# Designing a minibinder against an EFTu-like domain

The target was the translation elongation factor EFTu-like domain-containing protein from Gemmata obscuriglobus.

Target sequence: MGEAVIGPCDQLPAGAELILTAEHVMRAKGTILVGRVECEVLRVGDRVVAVADRLICRGVAVAIERWMQTLDEVRRGDEVGVLVRGWADFPITPGTRLYRVPRPQDAEPGSESPDRVV

Starting binder: SEEEQREKDLKLIGIVIGPLLLAVKKGEADEEVLENFQDFVVGQFSEEPFKLFVKLLKEQVKKEDLTKEQVEKVENFIKEAKKKFKRKLAAQ

Predicted starting complex, target first:
Amino acid sequence: MGEAVIGPCDQLPAGAELILTAEHVMRAKGTILVGRVECEVLRVGDRVVAVADRLICRGVAVAIERWMQTLDEVRRGDEVGVLVRGWADFPITPGTRLYRVPRPQDAEPGSESPDRVV
Amino acid sequence: SEEEQREKDLKLIGIVIGPLLLAVKKGEADEEVLENFQDFVVGQFSEEPFKLFVKLLKEQVKKEDLTKEQVEKVENFIKEAKKKFKRKLAAQ
Repeated sequence: MGEAVIGPCDQLPAGAELILTAEHVMRAKGTILVGRVECEVLRVGDRVVAVADRLICRGVAVAIERWMQTLDEVRRGDEVGVLVRGWADFPITPGTRLYRVPRPQDAEPGSESPDRVV
Repeated sequence: SEEEQREKDLKLIGIVIGPLLLAVKKGEADEEVLENFQDFVVGQFSEEPFKLFVKLLKEQVKKEDLTKEQVEKVENFIKEAKKKFKRKLAAQ
């Protein structure tokens, strides 16, 4: 189940990056937020946070859909649906912002191309 | 504009069909889930994009490797969505 934190909506985890602002929301066995991707890349498995009213809801991007395709990753400019399990009881509505939260190692500067062999 | 809305409708149709069929394939498309999708597409689309949604969903079902029970579930979804849409039009 997703966790909610009561507090100001600007209390995002460090390094949070906006994925999309939901244009539509659909409820299934989870919540699907539909919008245009604003981050460089979003991948299935990325940790996500939605800011809904005064709540911060944590989850994981379980599936990503674009034009009848299920994708493992999508890029800036793609119009997609992002499925997150849970959040049934939270006020996820159009206008909700969805953020990618880096894993501890992803929060480090220097995520560069690994095109060198040591 | 009217063309911009048509493009948005088409993109949204594609974004709806995938999760709907995935829920059916996973056995997660219970009555509540199906009603949520029905209500969404009935509420979101005017008549032309709704008809296109139904057409494209039927076409996608033919391409998917679905069991007979799964196909019947989608066909019932379409039937119920059409019934709700007809009520919406009659209310105008």

Binding was never measured here: every structure and outcome was a computational prediction.

## The first two helices

We began with V16I+F37I, which left predicted affinity about unchanged. Binder position 16 still rested against target Met26, and position 37 against Met26 and Ala28, suggesting that other hydrophobic side chains could cover this patch. Binder Asn36 lost its hydrogen bond to the backbone of target Arg27, and we kept the starting design.

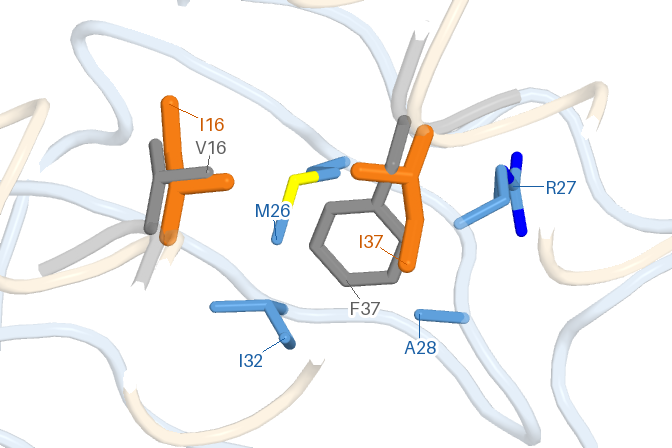
V16I+F37I near target Met26 and Ala28, with old side chains in gray, new ones in orange and target residues in blue. Dashes in these pictures mark polar contacts in a single prediction; the text goes by what most predictions agree on, which may be fewer bonds.

The second trial, K11Y+L12V, was expected to be a much weaker binder. In the binder's first helix, Lys11 had lain against target Glu79 and Leu12 against His24. Removing a positive charge and shortening its neighbor may both have mattered, but the complex could no longer be modelled reliably.

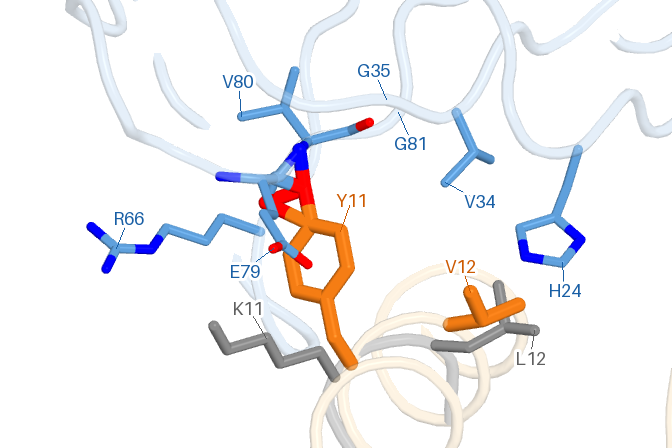
K11Y+L12V beside target His24, Val34 and Glu79.

## Around the target's Trp67 and Met68

Next came Q60R, in the binder's third helix, and it was predicted to be harmful. Gln60 had touched target Met68. With arginine there, the binder's placement was uncertain, so we had no contacts to explain the loss.

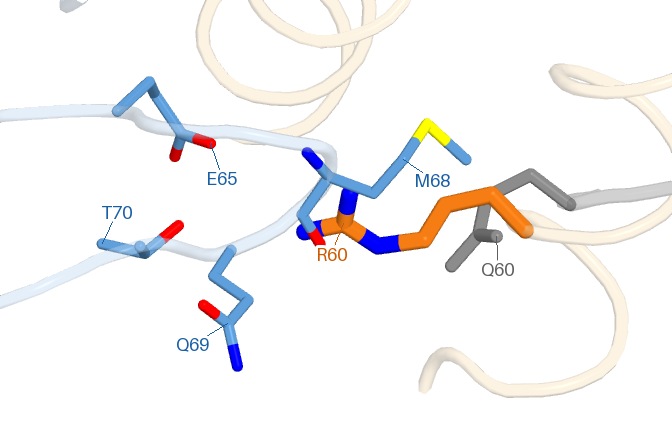
Q60R near target Met68 and Thr70.

I15L, in the first helix, brought a predicted gain. Isoleucine had sat against target Val34 and Val80, whereas leucine met Arg66, Glu79 and Val80. Leucine branches farther from the backbone, which perhaps suited the way this helix lay on the target. This became the best design so far.

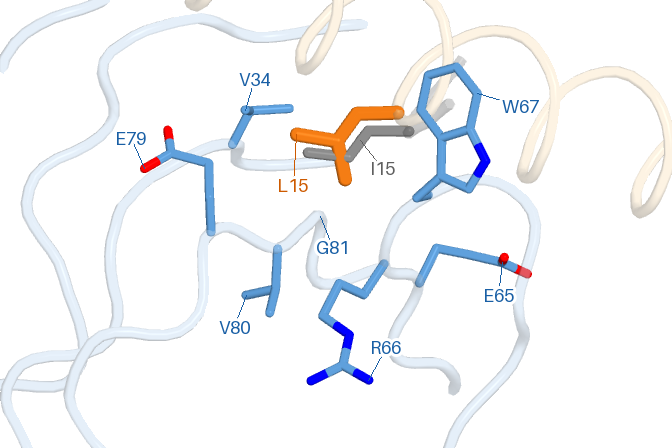
I15L among target Val34, Arg66, Glu79 and Val80.

On that background, Q44R+Q60R was expected to reduce affinity. Binder Arg44 hydrogen-bonded to target His24, which glutamine had only grazed, and Arg60 added a hydrogen bond to the backbone of target Met68. Binder Val33, though, lost touch with target Lys29. Notice that new hydrogen bonds did not guarantee a better design.

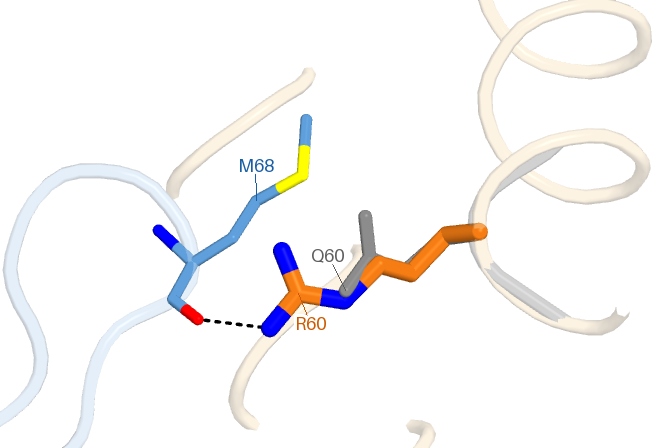
Q60R beside target Met68.

## Between the target's Met68 and Lys29

The pair I17V+V33M produced a large predicted loss. Binder Ile17 had leaned on target Met68, and Val33, in the second helix, on Ala28 and Lys29. Shortening one might have left a gap, and lengthening the other might have caused crowding, but no dependable model of the complex emerged.

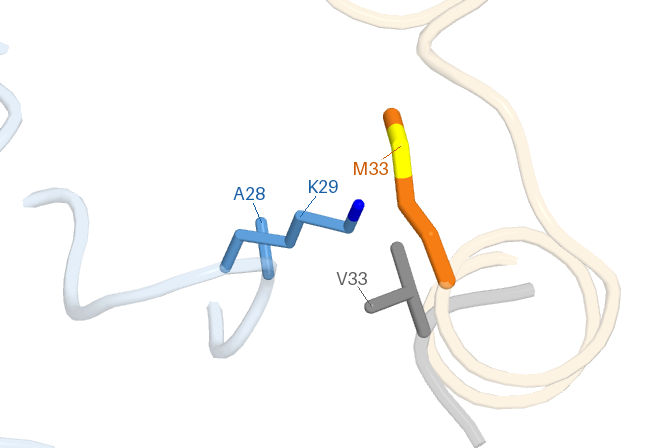
V33M next to target Ala28 and Lys29.

I17R+E28S was also predicted to be very harmful. It put a charge on the binder's hydrophobic contact with target Met68, and removed a loop glutamate that had touched target Lys29 and formed a salt bridge with Arg85. Either could have been costly; again, the binding arrangement was unresolved.

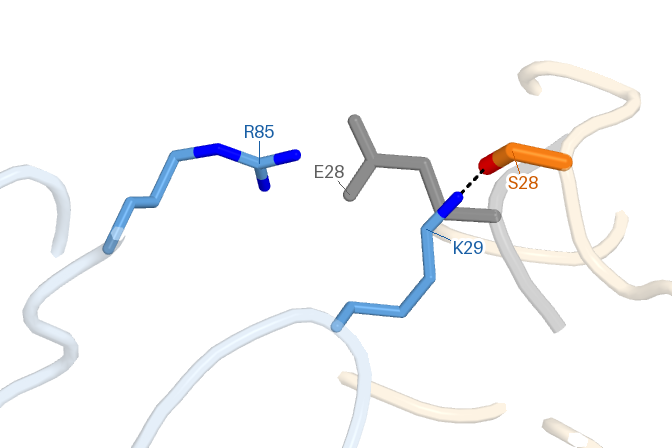
E28S near target Lys29 and Arg85.

## Along the first helix

With K11A alone, the design was expected to be a weaker binder. In the best design so far, Lys11 only brushed target Trp67, and alanine did the same, so the contacts did not explain the result.

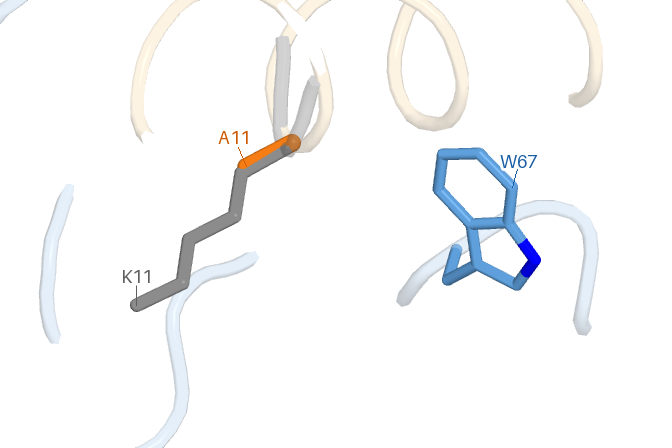
K11A beside target Trp67.

For I13L+L15I, the predicted loss was large. Binder position 13 stayed at the fringe of target Trp67, while position 15 gave up Arg66 and Glu79 and returned to Val34 and Val80. That undid the earlier helpful swap, although we could not separate its effect from that of I13L. Leu15 stayed.

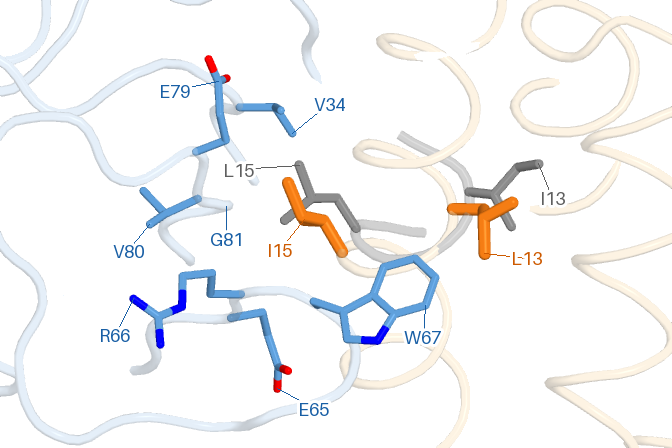
I13L+L15I near target Val34, Trp67 and Val80.

The following trial, P19F+Q60R, was expected to enhance affinity greatly. Binder Pro19 had touched target Ile32 and Glu65; phenylalanine kept both and reached Gly81, Val82 and Leu83. Arg60 again hydrogen-bonded to the backbone of target Met68.

Why the gain? The ring plausibly covered strand surface that proline could not reach, and replacing proline may also have steadied the helix. Since Q60R had not helped before, Phe19 was the likelier source, though it was never tried alone. Both swaps were carried forward.

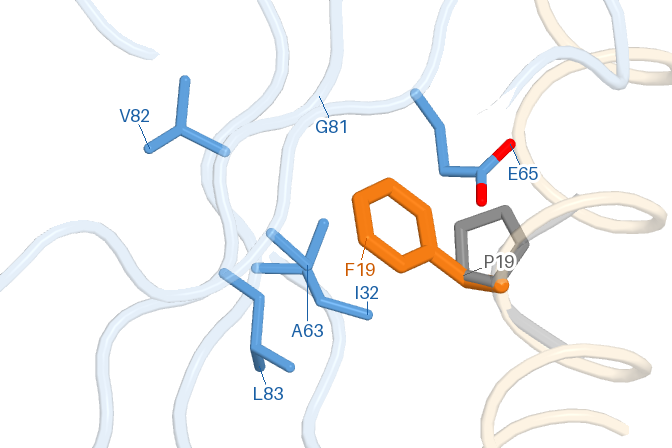
P19F against target Ile32, Glu65, Gly81, Val82 and Leu83.

## The target's Ala28 and Lys29

V33W was predicted to be very harmful. Valine had fitted against target Ala28 and Lys29; tryptophan stayed on Ala28 and hydrogen-bonded to its backbone, but left Lys29. Binder Glu28 also lost its close fit with Lys29, and Phe40 its contact with target His24. The bulky ring probably shifted the second helix.

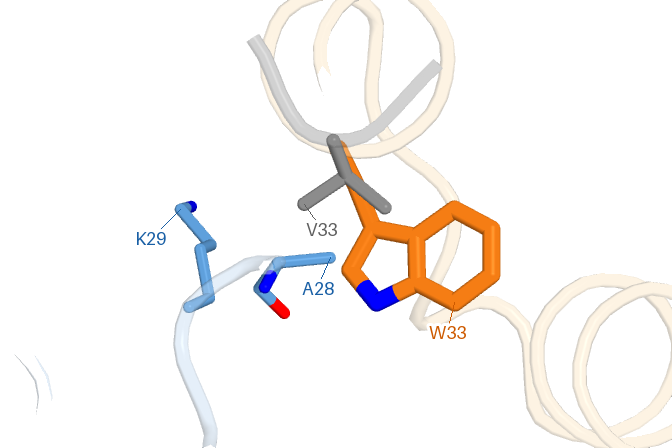
V33W at target Ala28 and Lys29.

## The strand surface around the target's Val34 and Val80

L15F+I17E gave a large predicted loss. Binder Leu15 had by then settled against target Val34, Glu65 and Val80, and phenylalanine added Arg66 and Glu79. But Glu17 scarcely reached target Met68, whose backbone lost its hydrogen bonds to binder Gly14 and Arg60, and binder Leu10 left target Trp67. Either the charge or the larger ring could have loosened this edge.

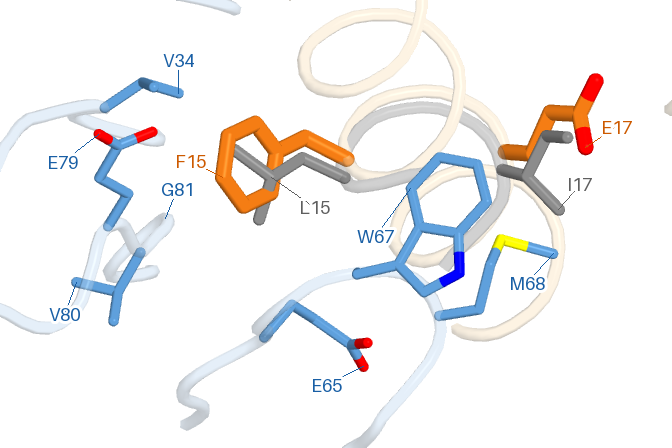
L15F+I17E near target Val34, Met68 and Val80.

L15I+K55R was expected to be a stronger binder, and it became the best design so far. Ile15 kept target Val34 and Val80 and traded Glu65 for Glu79. Binder position 55, in the third helix, had no lasting target contact with either residue.

Elsewhere, binder Leu12 reached target Val34 and Gln44 hydrogen-bonded to His24, while binder Lys11 gained Trp67 but lost its salt bridge to Glu79. Remember that leucine had been favored at position 15 earlier. The preference may have shifted with Phe19 present, or Arg55 may have helped indirectly.

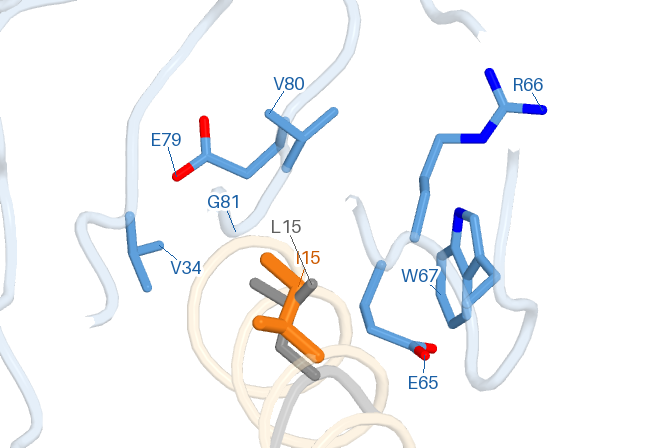
L15I among target Val34, Glu79 and Val80.

## The edges of the interface

K11E+F37L was predicted to be harmless, with no gain. Binder Lys11 had sat near the like charge of target Arg36. Glutamate made a salt bridge there but now faced the like charge of Glu79, so the effects may have cancelled. Binder position 37 exchanged target Ala28 for Met26. Neither swap was kept.

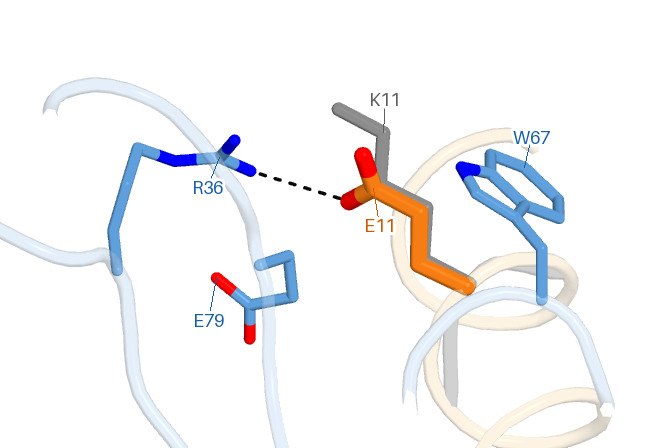
K11E near target Arg36, Trp67 and Glu79.

Predicted affinity also held roughly level with E35A+R60Q. Binder position 35 had no consistent target contact before or after. Gln60 still touched target Met68 without the backbone hydrogen bond, suggesting that this bond was dispensable. The best design so far kept Glu35 and Arg60.

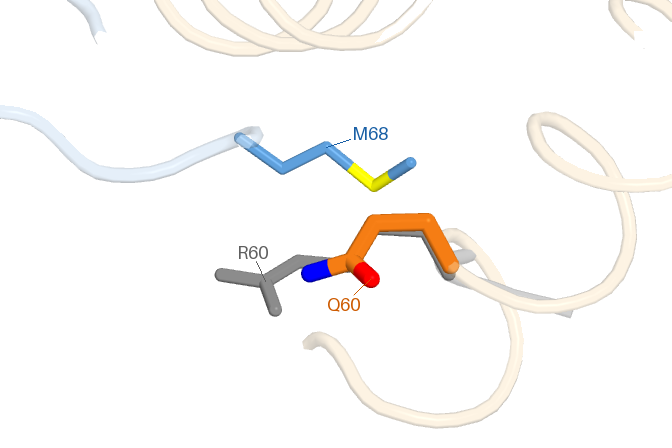
R60Q next to target Met68.

## Binder positions 15 to 22

I15T+L22H was expected to reduce affinity. Binder Ile15 had fitted against target Val34, Glu79 and Val80, but the smaller, polar threonine only skimmed the surface. Position 22 remained marginal, near target Ala63 and Glu65. Lost hydrophobic contact at position 15 was a reasonable, though unproven, explanation.

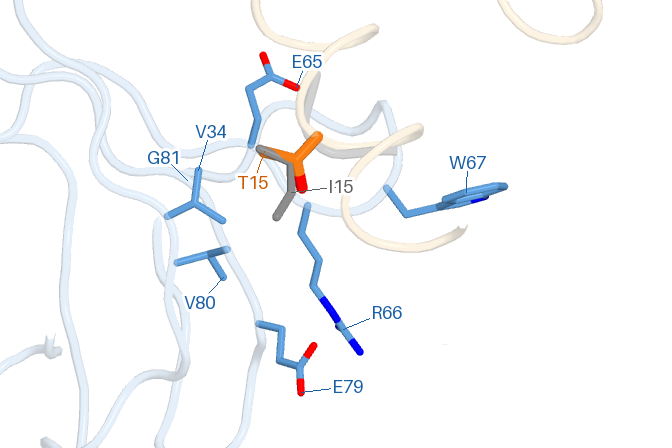
I15T near target Val34, Glu65 and Val80.

F19H+N36Q led to a predicted loss. Binder His19 hydrogen-bonded to the backbone of target Gly81 and reached Ala63, but gave up Val82 and Leu83. Binder Gln36 lay against target Arg27 without asparagine's hydrogen bond to its backbone. A smaller, polar ring probably suited the hydrophobic patch less well, though either swap could have contributed.

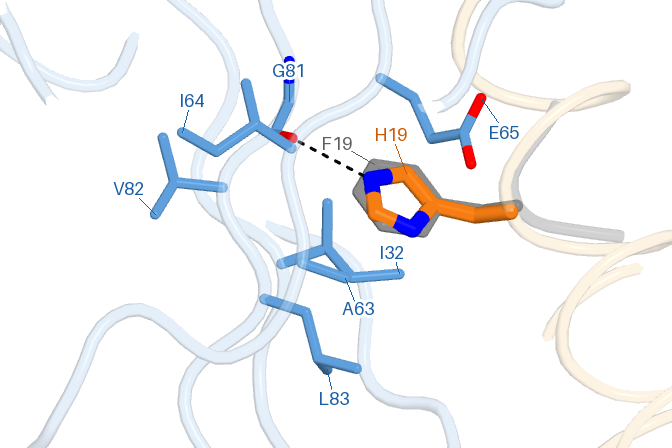
F19H near target Ile32, Gly81, Val82 and Leu83.

## What this target asked of a binder

The best design overall carried P19F+K55R+Q60R, with position 15 back at isoleucine. It was expected to be a much stronger binder than the start, and its interface was modelled with confidence.

Final binder: SEEEQREKDLKLIGIVIGFLLLAVKKGEADEEVLENFQDFVVGQFSEEPFKLFVRLLKERVKKEDLTKEQVEKVENFIKEAKKKFKRKLAAQ

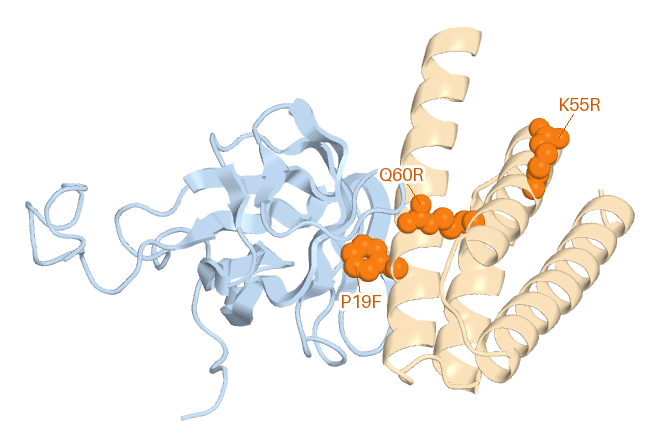
The final complex, with the target in pale blue, the binder in pale orange and side chains that differ from the start as orange spheres.

The predictions favored a hydrophobic first helix laid across the target's strands. That meant phenylalanine at binder position 19, spanning target Ile32 and Gly81 through Leu83, and isoleucine or leucine at 15, depending on context, over Val34 and Val80. Binder Leu10 and Ile17 held target Trp67 and Met68, and Gly14 made a backbone hydrogen bond to Met68.

Across the interface, binder Leu12, Val16 and Phe40 covered target His24 and Met26, with compact Val33 against Ala28 and Lys29. The acidic binder residues Glu28 and Asp30 paired with target Arg85 and Lys29, respectively. Binder position 37 appeared to accept several hydrophobic side chains, and position 60 arginine or glutamine in the final setting.

The predictions argued against tryptophan at binder position 33 and alanine at 11. Less firmly, because these swaps came in pairs, they disfavored polar residues at 15 and 19 and charges at 17. Above all, they did not favor trading a close hydrophobic fit for an extra hydrogen bond.